# Minibinder design against a Pseudomonadota alpha/beta hydrolase

Target sequence: MSKFLLIHGAWQGQWVWEAVATGLRMHGHQVETMDLPGSGNSTLPLASVTLDSYAEGITERLSAMGGDVMLVGHSMGGMAISAAAERAPTLLQRLIYLCAFLPEQGDSIASLNALLDDHDTPDMVLVEQSRASQLTPDAIASTFMHDCDAALIDWASPQFRPQALSPITTPVSLSATHFGVVPRDYICCLQDQAIDIQLQRKMLERSPCQRIVKLNSSHSPFFSQPWELTQCLHRLAATP

Starting binder: MSFFEINFRDITDEELDRKVLEYVRLLRSDDDGEPKEPITEEEIAEIKARFRAQKRAVQARERARER

Modelled complex:
Amino acid sequence: MSKFLLIHGAWQGQWVWEAVATGLRMHGHQVETMDLPGSGNSTLPLASVTLDSYAEGITERLSAMGGDVMLVGHSMGGMAISAAAERAPTLLQRLIYLCAFLPEQGDSIASLNALLDDHDTPDMVLVEQSRASQLTPDAIASTFMHDCDAALIDWASPQFRPQALSPITTPVSLSATHFGVVPRDYICCLQDQAIDIQLQRKMLERSPCQRIVKLNSSHSPFFSQPWELTQCLHRLAATP
Amino acid sequence: MSFFEINFRDITDEELDRKVLEYVRLLRSDDDGEPKEPITEEEIAEIKARFRAQKRAVQARERARER
């Protein structure tokens, strides 16, 4: 039995984890999910959202769970869990990055995307006087969910919400003595169109992980392959 | 499902360097395990240095948690 805290990515909320959390609980794990500030059912105004507010919210939940937590981050959630590990490394058993941004000291999502000379920004529109963005329906269906059937896409699309830009542009502060002492694993999504597999590889060369798992999935394996992702996380928990 | 692992417990630097080469081959292969682009000596040396630093940090944490 292990403790999991599952952290969603940009434009999402804890609702993305519903099937995976159920599967992990059936394996006997304690599983919690949360909405990052300003996401899902959070009432925090988007203008007040910061990367630090993500880290603070996560560490409060880690403390409430009694520590020794396997902290999982999807996509943008990789920045959030990295910042949380810097804040409270002793509360973590390990970090698991699910096709997520994997930063070094001083990286932002913007600087990580610049590691490739390509044009992989998901199709989006600026909202909230350019303080947030919203995915287009086509980007949800294609960039995030191209390996999902139409029923899943129809179910998921209305639940996507605007994403505050501050956490996207904020450089993360990490140290060798805090973030760097927490063990970390990476789950690659080979068909990812939001964080291209080439970018995932570049980040892994810059910031090594102890374990690597490859899933043949889009950016959203919790939708298209929830059982396979559940087994992957269960295996990572069983082999500390 | 492809699964790669390095266990930092009791691994020597020589064993770690060999595992780093496996890590790089895994990362630079798309389909069949064959590298698509050769890694430079400079690139591999930097990855080895980062893994050795990570090994030391994780081992130090594990000793502290055992006390």

None of these binders has been made or assayed, so every structure and binding effect is a prediction.

## Helix 1 and the N-terminal strand

The first variant, F8H with L27I, ranks worse than the starting binder, which remains the reference. Binder H8 still touches target Q210, while I27 keeps target L204 and E205 but misses I212. Branching near the backbone may fit less well at 27, though the two substitutions cannot be separated.

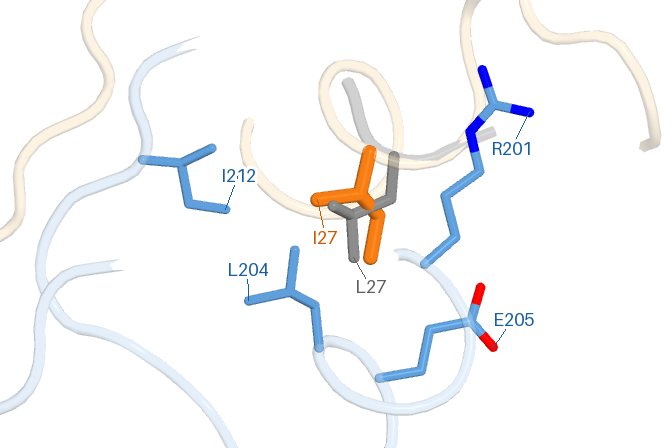
L27I near target R201, L204, E205 and I212, with the old side chain gray, the new one orange and the target blue. Dashes in these pictures mark polar contacts in a single prediction; the text goes by what most predictions agree on, which may be fewer bonds.

Predicted binding is far weaker with F4Q, F8R, V58L and R61Y. The variant has no reliable placement, so its contacts cannot be read. In the reference, F4 pairs with the backbone of target I212, F8 and V58 touch target Q210 and P183, and R61 hydrogen-bonds to the backbone of target L92, Q93 and V181.

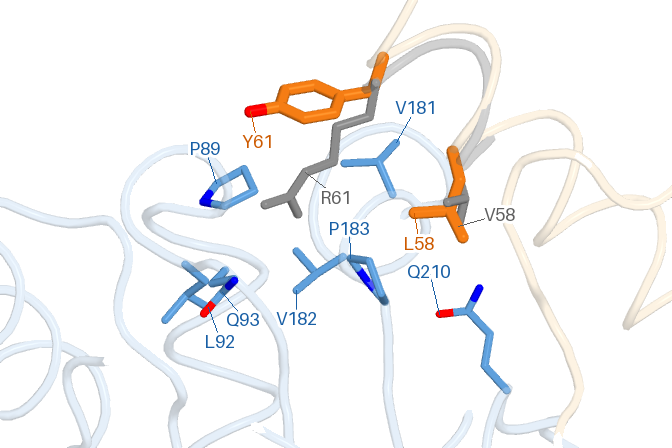
R61Y and V58L laid onto the reference pose, near target L92, Q93, V181 and P183.

Combining S2N, F4A, L27F and F51Y also ranks far worse. Binder positions 2 and 4 keep their backbone bonds, and F27 trades side-chain contact with target E205 for R201. The new Y51 hydrogen-bonds to the backbone of target L204, while binder Y23 loses that bond and its packing against L204 and P208. The tyrosines may compete for one site.

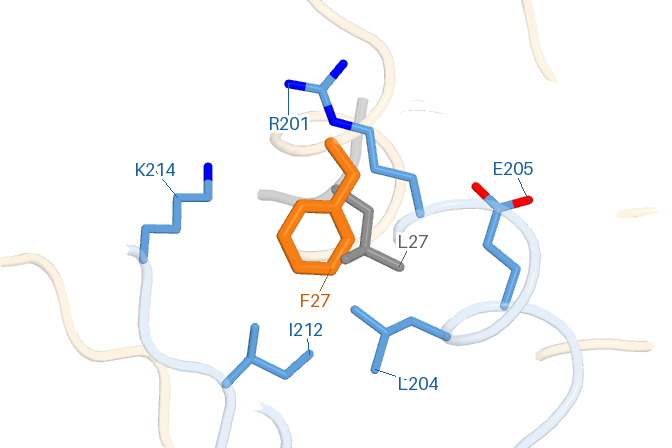
L27F beside target R201, L204, E205 and I212.

Y23V, L26S, L27F and R61H together give much weaker predicted binding, and the pose shifts. Valine cannot make the hydrogen bonds from Y23 to the backbone of target L204 and C209. Binder S26 loses its hold on target I212, F27 reaches toward target C188 and I197, and H61 keeps only a contact with target V181. Shrinking both 23 and 26 plausibly loosens helix 1.

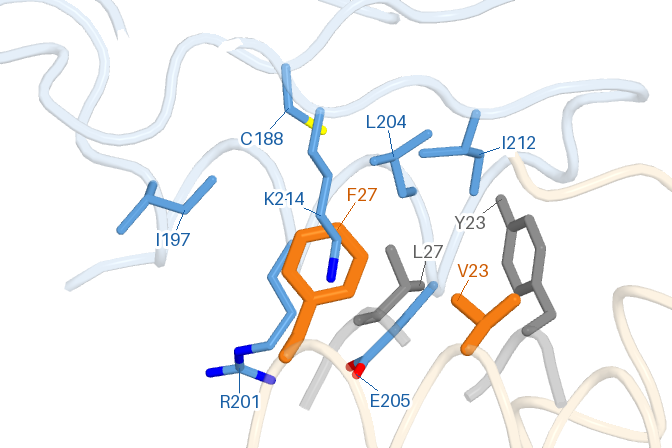
L27F and Y23V among target C188, I197, L204 and I212.

## Helix 2 and the loop after helix 1

With S29A and R50Q the ranking is essentially unchanged, and the reference stays. Binder residue 29 bonds to target R201 through its backbone, which alanine preserves. Q50 gives up the salt bridge to target E104 but still hydrogen-bonds to the backbone of target R206, suggesting that the charge is dispensable.

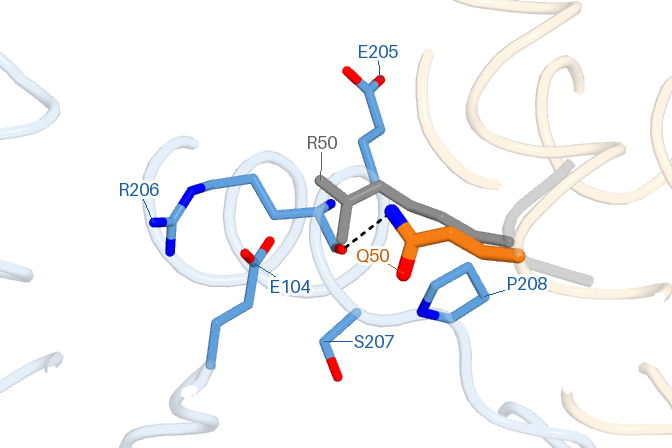
R50Q beside target E104, R206 and P208.

F3L, F4E, A57I and R61H likewise leave predicted binding about level. Binder L3 retains target R211 but loses V213, R235 and L236, and E4 keeps the backbone pairing with target I212. On helix 2, I57 moves from target V181 to A176 and G180, and H61 drops the arginine's hydrogen bonds. These positions seem tolerant, although new contacts from binder Q54 could be offsetting losses.

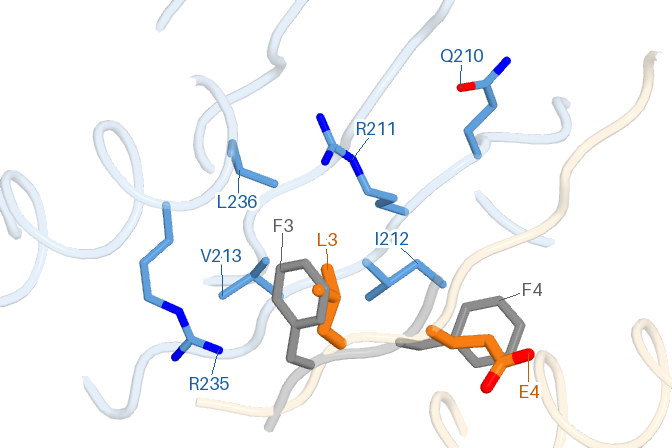
F3L and F4E along target R211, I212, V213 and L236.

The variant with S29Q and I47N ranks worse. Binder Q29 has no lasting contact, and the backbone bonds from binder 26, 27 and 29 to target K214 and R201 disappear. N47 only grazes target E205, against which the isoleucine rested. Either loosened region could account for the decline.

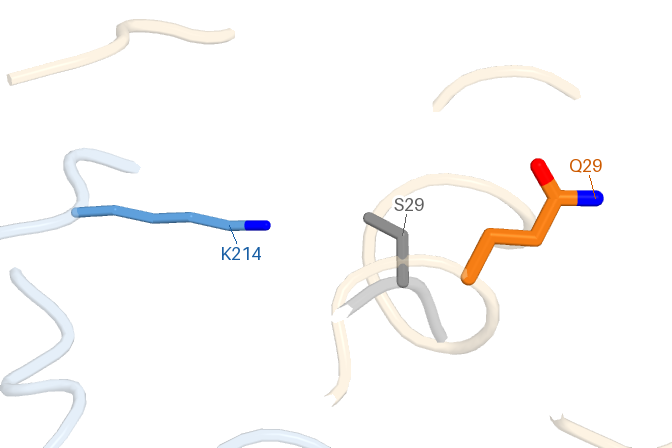
S29Q near target K214.

Predicted binding falls sharply with R50Y and R61W. Binder Y50 hydrogen-bonds to target R184 and S207 in place of E104 and the R206 backbone. W61 lies against target T90 and V181 without the arginine's hydrogen bonds. Since H61 lost those bonds in a variant that held level, position 50 or the bulk of tryptophan is the likelier cause.

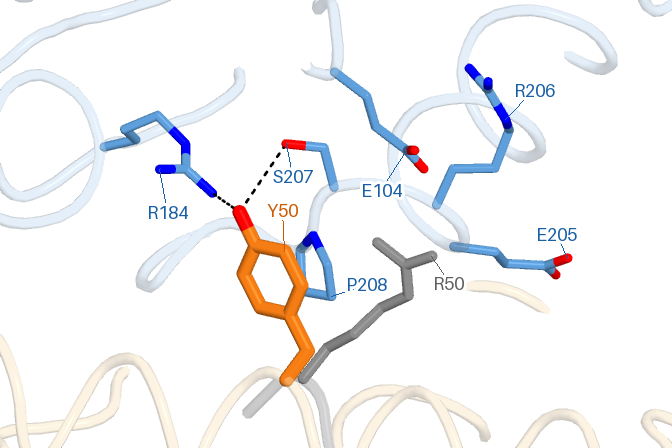
R50Y among target E104, R184, R206 and S207.

S2A, L27M, D30N and V58F rank worse as a set. Binder A2 loses the backbone bond to target K214, and M27 loses both its bond to target R201 and its contact with I212. N30 remains marginal, and F58 still meets target P183. Every variant replacing L27 has ranked lower, though always with other substitutions present.

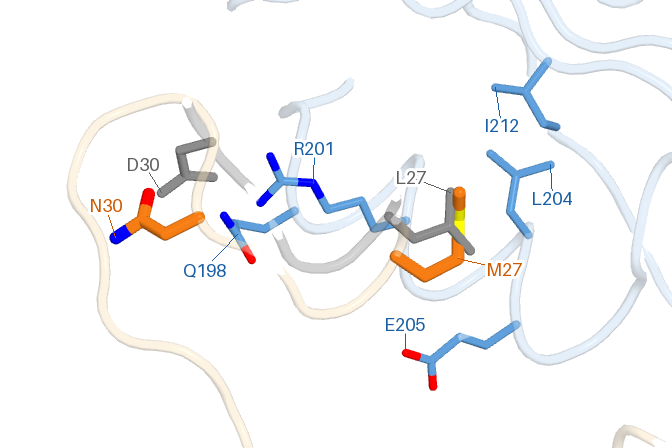
L27M and D30N near target R201, L204, E205 and I212.

The combination of I6A, Y23L, D30N and R50Y ranks far worse and cannot be placed on the target with confidence. In the reference, I6 bonds to target Q210 through its backbone and D30 contributes little contact. Losing the Y23 hydroxyl and the R50 side chain is the more plausible explanation, as both bond to the target backbone.

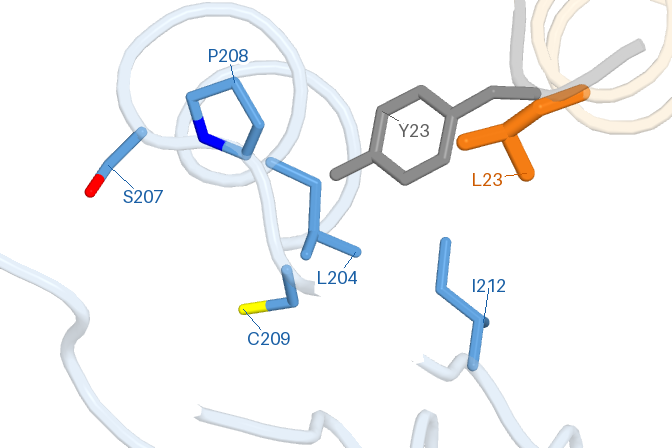
Y23L laid onto the reference pose, near target L204, P208, C209 and I212.

F4I with R50I makes predicted binding much weaker. Binder I4 keeps its backbone pairing and adds side-chain contact with target I212. I50 still touches target P208 but cannot bond to E104 or R206. Set beside the tolerated glutamine, this suggests that position 50 needs a hydrogen-bond donor able to reach the R206 backbone.

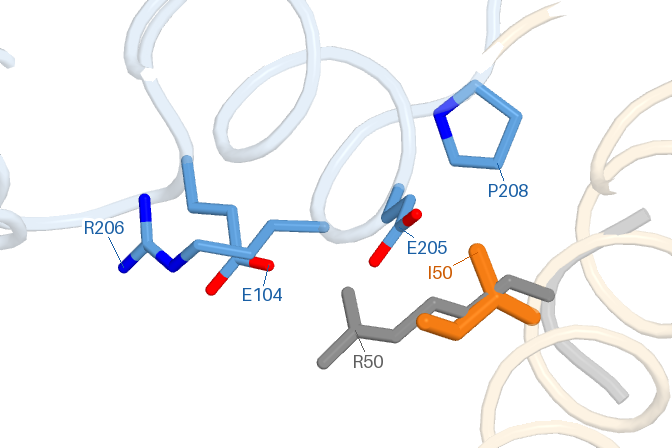
R50I beside target E104, R206 and P208.

## The strand and the contacts around target I212

The ranking hardly moves with M1E and D30E. Binder E1 gives up the methionine's contacts with target V213, L215 and C232, and E30 makes no persistent contact. The nonpolar packing of the first residue therefore appears to add little.

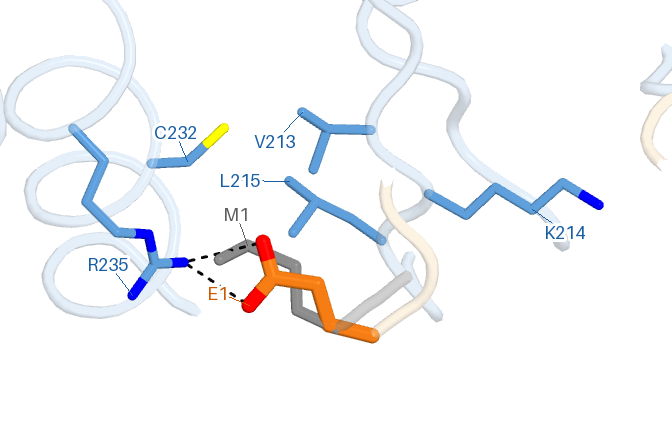
M1E near target V213, K214, L215 and C232.

L26M and F51L also bring no appreciable change, so the starting binder is still the reference. Binder M26 covers target I212 and K214 as leucine did, and L51 stays against target P208. Similar nonpolar side chains seem to serve at both sites. Binder L27 loses contact with I212 here too, so that loss alone probably does not explain the earlier declines.

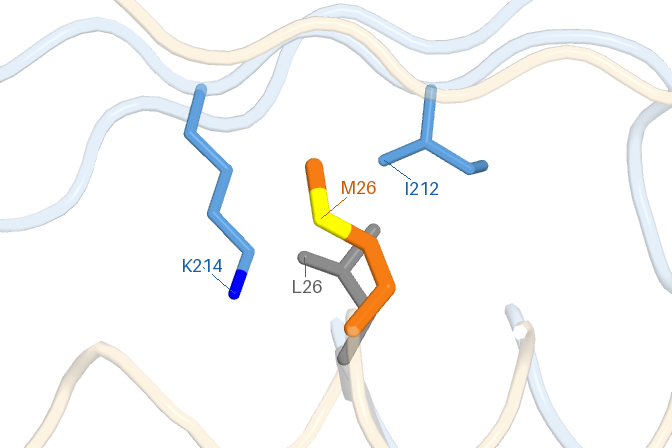
L26M against target I212 and K214.

A variant carrying E5Y, I6L, R50A and F51Y ranks far worse. Binder Y5 adds contacts with target T239 and P240, and L6 keeps the backbone bond to target Q210. However, A50 loses the bonds to target E104 and R206, and Y51 again takes over the bond from binder Y23 to target L204. Both patterns appeared in earlier variants that ranked far lower.

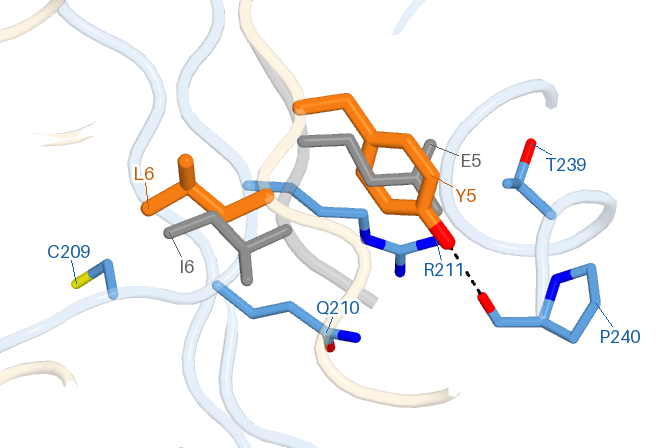
E5Y and I6L along target Q210, R211, T239 and P240.

With S2I, I6V, R28E and S29E, predicted binding is stronger, and this variant becomes the reference. Binder I2 exchanges a backbone bond to target K214 for nonpolar contact with L236. V6 adds packing against target Q210, and binder F3 gains a backbone bond to target I212. E28 loses the salt bridge to target E205, while E29 forms one with target K214. A better-seated strand may be responsible, but no substitution is isolated.

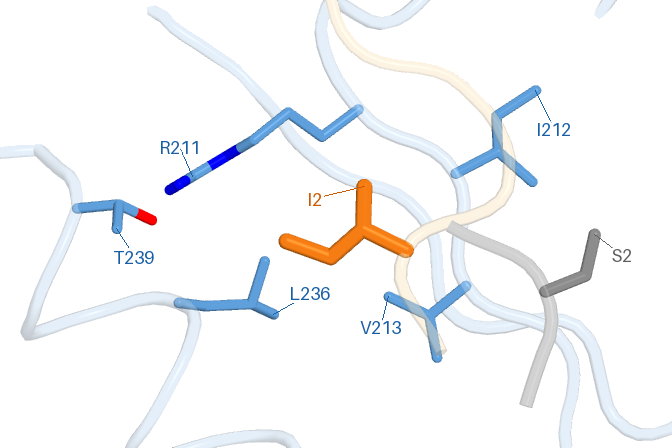
S2I near target V213, L236 and T239, with the old binder laid onto the new pose.

Adding D30L and R50K ranks better still, and both are carried into the new reference. Whereas D30 only brushed target R201, L30 nestles against target I197, R201 and K214, whose long side chains offer nonpolar surface. K50 preserves the bonds to target E104 and R206. Binder D32 and K36 reach target Q198, while the E29 salt bridge is lost. The added packing at 30 is the likely, though unproven, source of the gain.

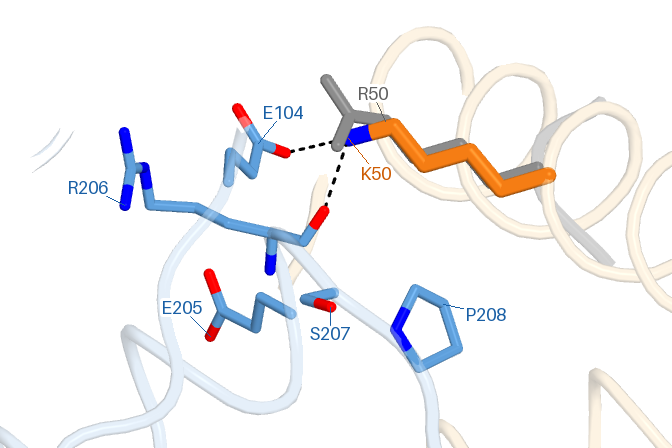
R50K beside target E104, R206 and P208.

F4H with Q54D ranks worse than this reference and is not kept. Binder H4 retains the backbone pairing with target I212, but positions 4 and 6 both lose packing against target Q210. D54 gains a salt bridge to target R184 but, lacking a side-chain donor, loses the bond to the P208 backbone. The new charge pair apparently does not make up for the losses.

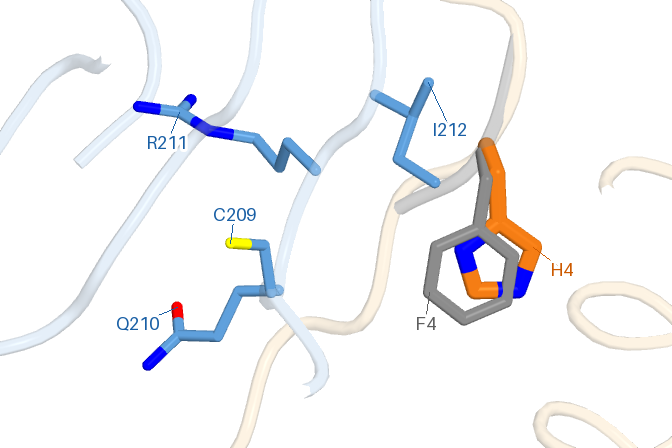
F4H along target Q210, R211 and I212.

## The interface as a whole

The best design carries S2I, I6V, R28E, S29E, D30L and R50K. It ranks better than the starting binder, and its interface is predicted with confidence.

Final binder: MIFFEVNFRDITDEELDRKVLEYVRLLEELDDGEPKEPITEEEIAEIKAKFRAQKRAVQARERARER

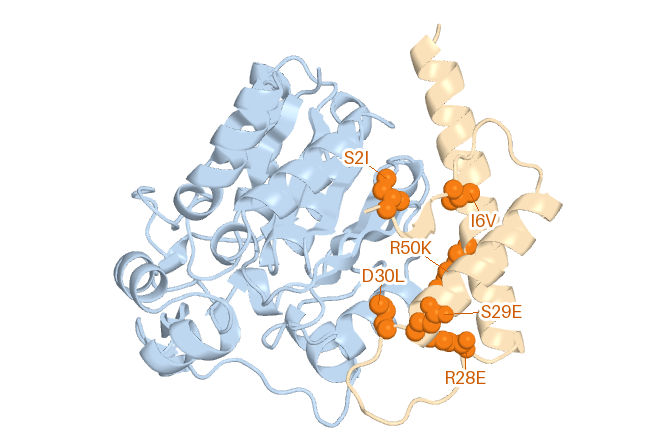
The final complex, with the target pale blue, the binder pale orange and the side chains changed from the start as orange spheres.

The predictions favor a binder that satisfies the exposed backbone of target residues 204 to 212 and covers the nonpolar surface beside it. The binder's strand pairs with target Q210 and I212, with isoleucine at 2 and valine at 6 adding packing. Binder position 23 favors tyrosine, whose hydroxyl reaches the backbone of target L204 and C209. Position 50 favors a long, flexible donor to the R206 backbone: arginine, lysine or glutamine.

Leucine is the best-supported choice at binder 27, against target L204 and E205, and at 30, against target I197, R201 and K214. Leucine or methionine suits 26, phenylalanine or leucine suits 51, and glutamine at 54 supplies a bond to the target P208 backbone. Binder positions 1, 3 and 57 appear more forgiving.

The modelled results argue against an aliphatic residue at 23, alanine, isoleucine or tyrosine at 50, tyrosine at 51, and large aromatics at 61. Each was tried only alongside other substitutions, so the warnings that recur across variants deserve the most weight.